Target: a lipocalin family protein from Bacteroidaceae.

Target sequence: MKNLLFLVAITFTMLFTACSKNDESELTNREKVLAQQEEVYQAVKANIVGHWKGAQRYNNSDKSKPMGWRDISQSDWKQEYIFNFDGTCTIIYSSEFRDAGTFSVIKNDDFVNFFKTQAEVFLIITFDDNEIVRTQNIWLDGEYLRLSSGALSGYKEDEHSGGEAAIRYKKE

Starting minibinder: SIREILKKLSRKELLRVLRILSDIVQSPNEKKEYHVRFELDSGGSIDFTLNPSQAKEIMKEILQ

Every structure and every effect on binding below is a computational prediction, not a measurement.

## Mutant 1

The binder swaps Leu15Ile and Ser27Asp together outperform the starting design in silico, making this mutant the incumbent. On helix 2, Leu15 rests against the target's Tyr93, Arg98 and Asp99, while Ile15 keeps only Asp99. Loop position 27 just grazes the target either way. The contacts do not explain the gain.

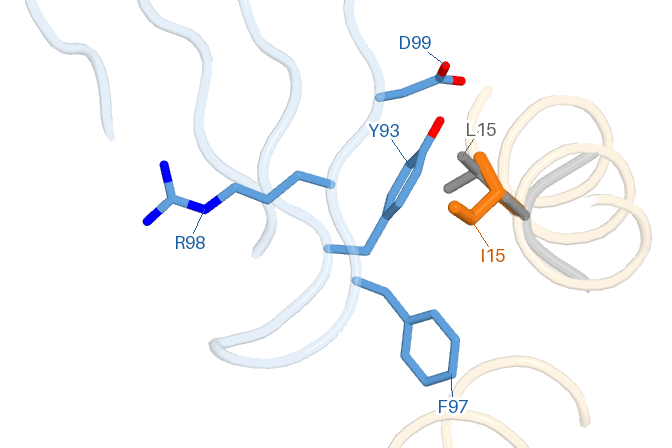
Leu15Ile near target Tyr93, Phe97, Arg98 and Asp99, with the old side chain gray, the new one orange and target residues blue. These views use one predicted model apiece and draw its polar contacts as dashes; a bond that most other predictions lack is treated as absent in the text.

## Mutant 2

Ser22Gly with Lys32Arg comes out ahead in the prediction, and both swaps are kept. Removing the serine side chain from helix 2 gives up contact with target Tyr93 and a hydrogen bond to Arg134. Arg32 reaches target Leu152, where the lysine had no stable partner, and binder Asp23 gains hydrogen bonds to the target backbone at Gly150 and Ala151. Glycine may let the helix settle closer, but either swap could be responsible.

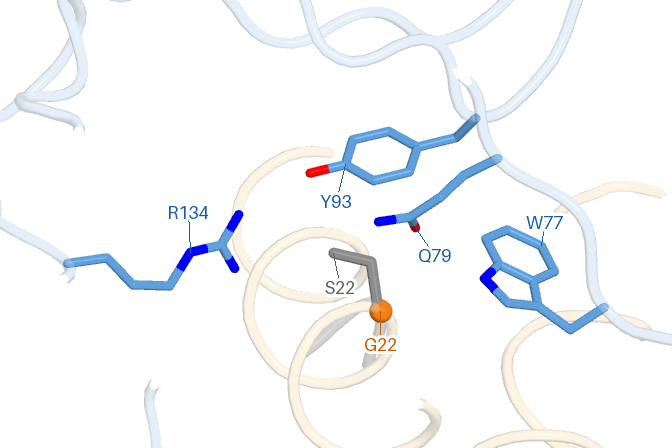
Ser22Gly beside target Trp77, Gln79, Tyr93 and Arg134.

## Mutant 3

Gln26Glu plus Asp27Ser falls far behind the incumbent in the prediction. Glu26 retains glutamine's hydrogen bonds to target Tyr81 and Tyr169 and adds Gln79 and Gln136, but its backbone bond moves from Ala166 to Ser149. Ser27 loses the aspartate's contact with target Leu152. Placing a charge among neutral side chains may cost more than the extra bonds return, though neither swap is isolated.

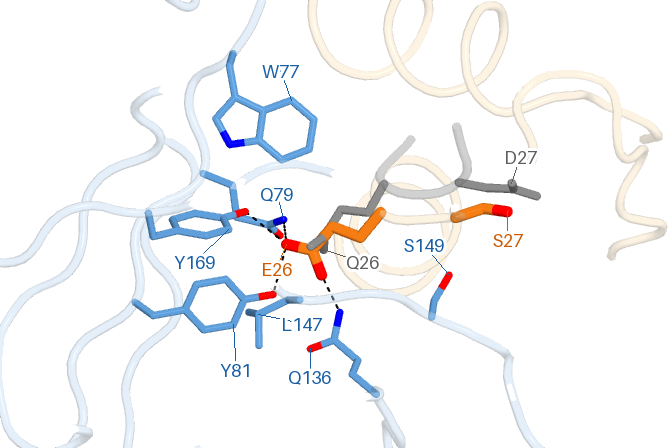
Gln26Glu and Asp27Ser with target Gln79, Tyr81, Gln136, Ser149 and Tyr169.

## Mutant 4

Val25Ser is about level in silico, so valine stays. Both side chains lie against target Trp77, suggesting that this contact does not require a hydrophobic residue.

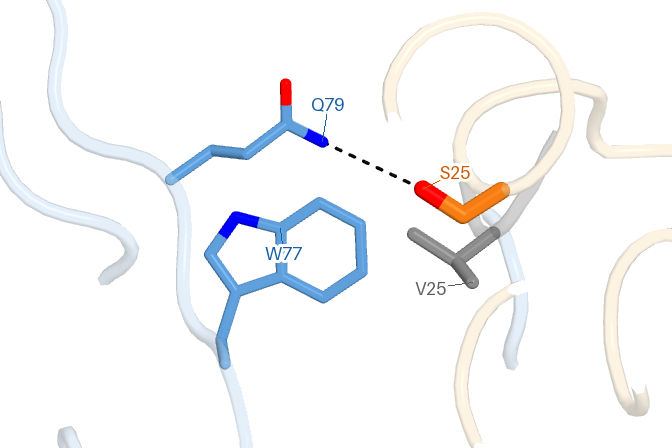
Val25Ser next to target Trp77 and Gln79.

## Mutant 5

Arg19His is predicted to destabilize the complex and is dropped. From helix 2, Arg19 forms salt bridges with target Asp99 and Asp129, hydrogen-bonds to Asn130 and leans on Phe127. Histidine still meets Phe127 and hydrogen-bonds to Tyr93 and Asp99, but both bridges disappear. A short, mostly neutral ring is probably a poor substitute for a long cation spanning two acids.

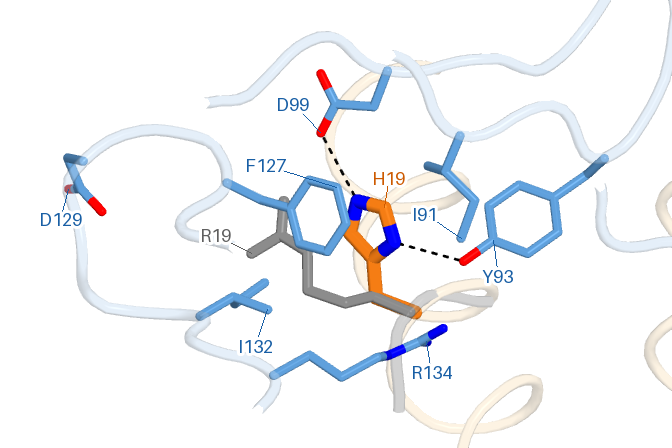
Arg19His among target Tyr93, Asp99, Phe127 and Asp129.

## Mutant 6

Lys56Glu is predicted to stabilize the complex and joins the incumbent. On helix 3, the lysine holds a positive charge near target Arg57. Glutamate turns that repulsion into a salt bridge while staying against target Trp77. The benefit appears to outweigh its closeness to the target's negative Asp76.

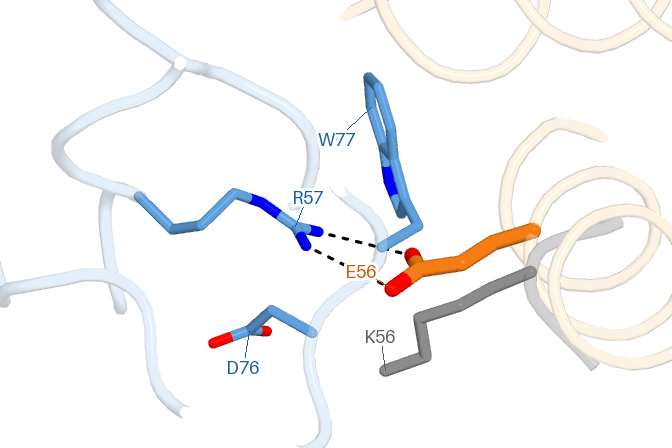
Lys56Glu with target Arg57, Asp76 and Trp77.

## Mutant 7

Combining Arg19Asp and Glu56Met underperforms by a wide margin in silico. The binder cannot be placed reliably, so its new contacts are unknown. Plausibly, Asp19 is repelled by target Asp99 and Asp129, while neutral Met56 forfeits the bridge to target Arg57.

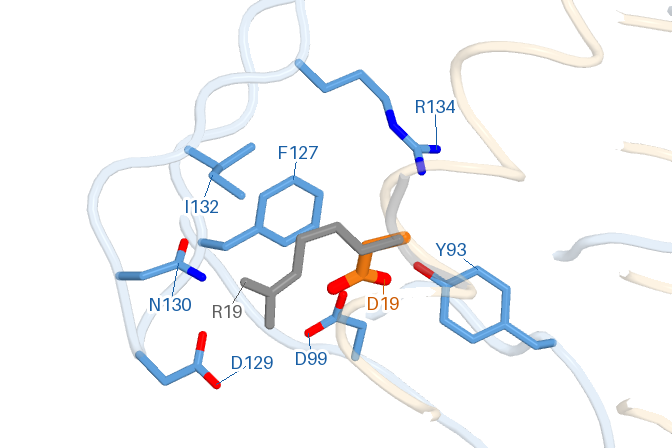
Arg19Asp, overlaid on the incumbent's pose, near target Asp99, Asp129 and Asn130.

## Mutant 8

With Gly22Tyr, the design comes out far behind in the prediction. Glycine offers only a backbone hydrogen bond to target Gln79. Tyrosine presses against the target's Trp77, Gln79, Arg134 and Ile167 and bonds to Tyr81 and Tyr169, but the binder moves, and its Asp23 loses hold of target Arg134 and Ser149. The ring seems too bulky to fit without displacing the helix.

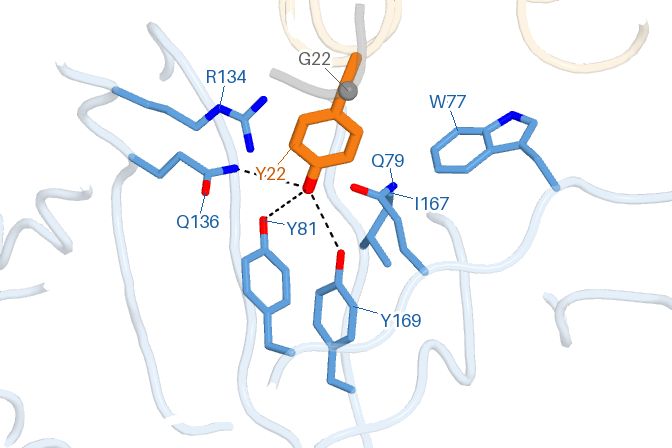
Gly22Tyr amid target Trp77, Gln79, Tyr81, Arg134, Ile167 and Tyr169.

## Mutant 9

The pair Arg16Ala and Glu56Leu underperforms in silico. Arg16 only brushes target Asp129 and Asn130, and alanine finds no lasting partner. Leu56 loses both the bridge to target Arg57 and the contact with Trp77, and the binder shifts. Position 56 is the likelier cause, since it had more to lose.

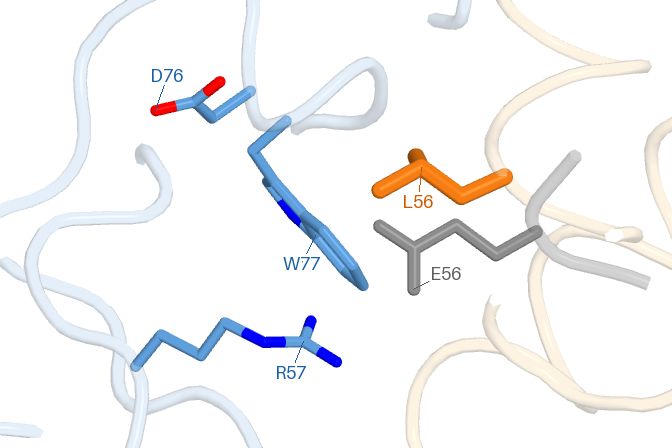
Glu56Leu near target Arg57, Asp76 and Trp77.

## Mutant 10

Leu18Ile and Asp23Thr are together predicted to destabilize the complex severely. Ile18 still meets target Tyr93 and Phe97. Thr23 stays against target Arg134 and hydrogen-bonds to it, but lacks aspartate's bonds to Ser149. Both new residues branch at the beta carbon, which helices tend to disfavor, so either may contribute.

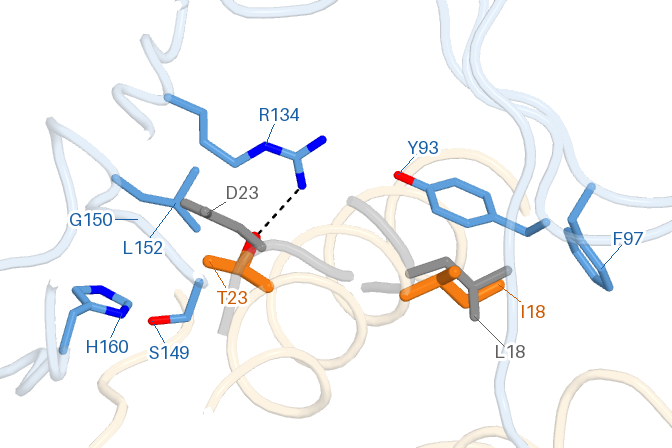
Leu18Ile and Asp23Thr with target Tyr93, Phe97, Arg134 and Ser149.

## Mutant 11

Ile15Lys with Glu56Asp underperforms heavily in silico. Lys15 adds salt bridges to target Asp99 and Asp129, and Asp56 retains both the bridge to target Arg57 and the contact with Trp77. These contacts do not explain the drop. Lysine may compete with binder Arg19 for the same acids, or the shorter aspartate may draw helix 3 out of position, as binder Lys60 now sits near target Arg57.

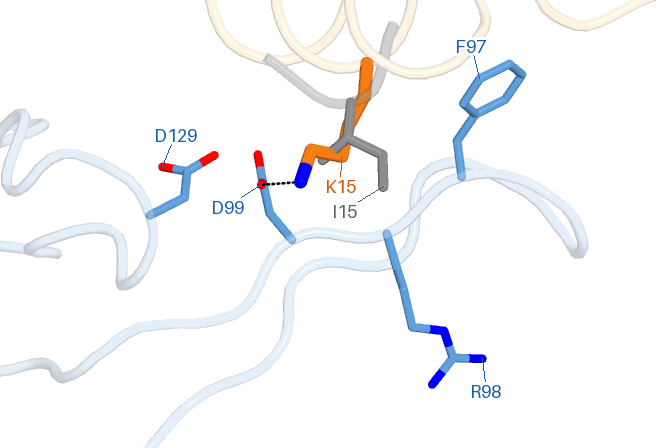
Ile15Lys beside target Phe97, Arg98, Asp99 and Asp129.

## Mutant 12

Val25Met plus Pro28Asn leaves the prediction essentially unchanged, and neither is kept. Methionine lies on target Trp77 as valine does. In the loop, proline's contacts with target Ser148 and Gly162 give way to asparagine's with Asn60 and Glu164 through Ala166. The binder repositions and loses hydrogen bonds to target Gln79 and Gln136, so gains and losses may cancel.

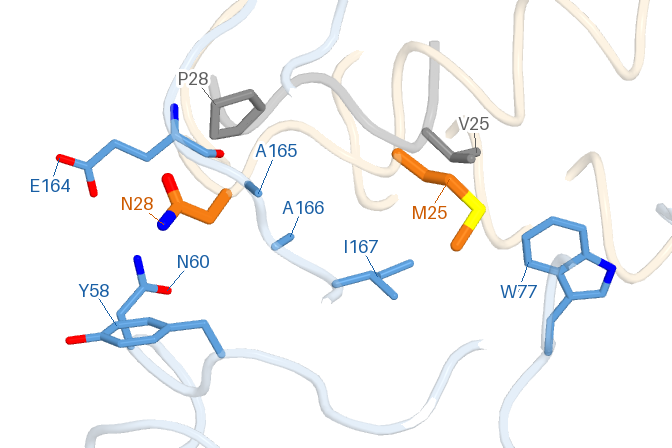
Val25Met and Pro28Asn with target Asn60, Trp77, Glu164, Ala165 and Ala166.

## Mutant 13

Glu30Ser roughly ties in silico, and the incumbent stands. This loop glutamate only skims target Glu164, and serine makes no consistent contact. Although the binder shifts, little seems to depend on this side chain.

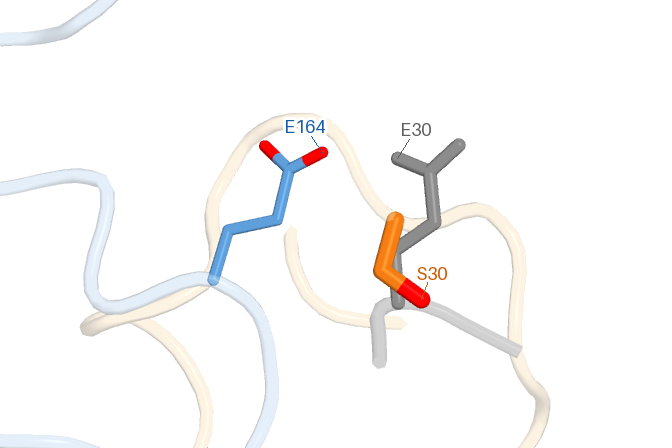
Glu30Ser near target Glu164.

## Mutant 14

Arg11His and Leu63Val together come out ahead in the prediction and are carried forward. His11 preserves arginine's hydrogen bond to the target's Glu96 backbone and its contact with Phe97. On helix 3, position 63 moves from target Tyr93 and Phe97 to Trp77 and Ser94. Binder Arg16 and Asp23 also gain salt bridges, to target Asp129 and Arg134 respectively. The gain may reflect better overall seating and cannot be assigned to one swap.

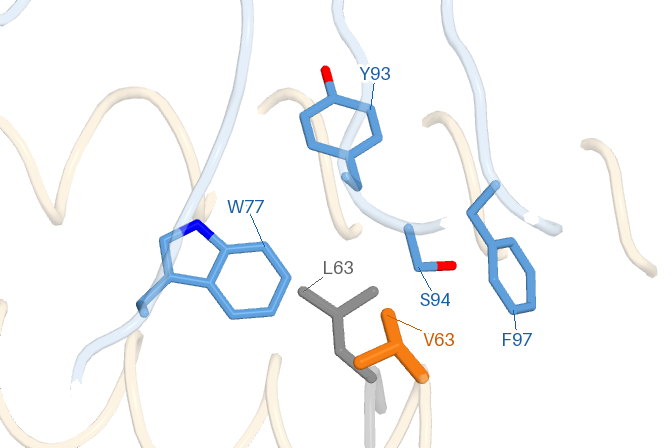
Leu63Val among target Trp77, Tyr93, Ser94 and Phe97.

## Mutant 15

Leu14Met with Leu18Val is predicted to destabilize the complex greatly. Both leucines cover target Phe97, and Leu18 also reaches target Tyr93. Neither replacement holds a contact, and the binder changes position. This aromatic patch apparently needs a matching shape as well as hydrophobicity.

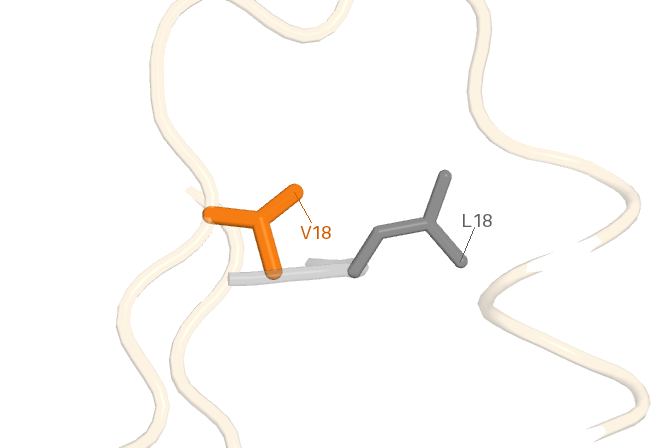
Leu18Val, with the old binder overlaid on the new pose and no target residue near enough to draw.

## Mutant 16

Asp23Tyr plus Asp27Val comes out behind in the prediction. Tyr23 still touches target Arg134 and Ser149, but loses the salt bridge to Arg134 and the hydrogen bonds to Ser149 and Gly150. Val27 leaves target Leu152, as does binder Arg32. The loss of this polar network is a likely cause, though the swaps are not separated.

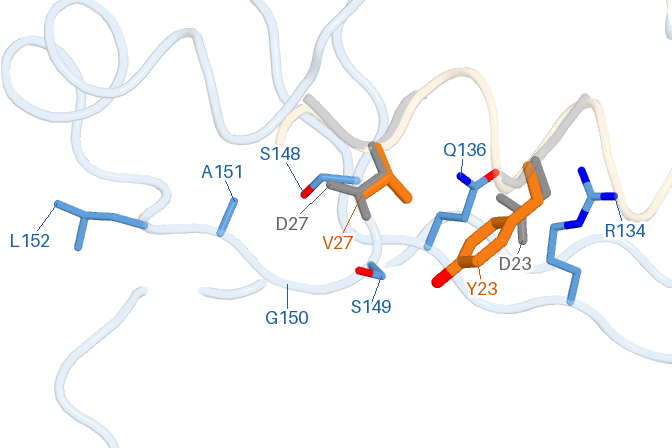
Asp23Tyr and Asp27Val with target Arg134, Gln136, Ser149, Gly150 and Leu152.

## Final design

Mutant 14 is the overall best and far outperforms the start in silico. It carries Arg11His, Leu15Ile, Ser22Gly, Ser27Asp, Lys32Arg, Lys56Glu and Leu63Val.

Final sequence: SIREILKKLSHKELIRVLRILGDIVQDPNEKREYHVRFELDSGGSIDFTLNPSQAEEIMKEIVQ

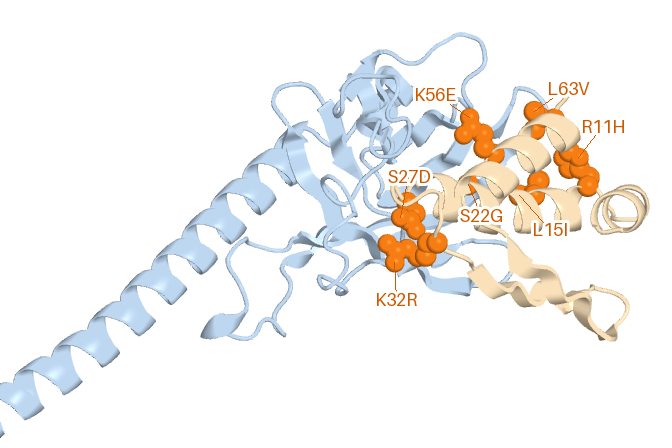
The final complex, with the target pale blue, the binder pale orange and side chains that differ from the start as orange spheres.

## What the target wants

The predictions favor complementary charges on both contacting helices: arginine at binder position 19, spanning target Asp99 and Asp129, and glutamate at 56, facing target Arg57. They also favor glycine over a bulky ring at 22. Single swaps support each of these.

Paired swaps suggest the rest, less firmly. The favored binder has leucines at 14 and 18 on the target's Tyr93 and Phe97 patch, and isoleucine at 15. It keeps aspartate at 23 for target Arg134, Ser149 and Gly150, and neutral glutamine at 26 for target Tyr81 and Tyr169. Binder positions 25, 28 and 30 tolerate the replacements tried.

The predictions disfavor removing the positive charge at 19, placing one at 56, or crowding 22. Extra contacts alone are a poor guide: mutants carrying Lys15, Tyr22 or Glu26 all add contacts at those positions, yet come out far behind in the prediction.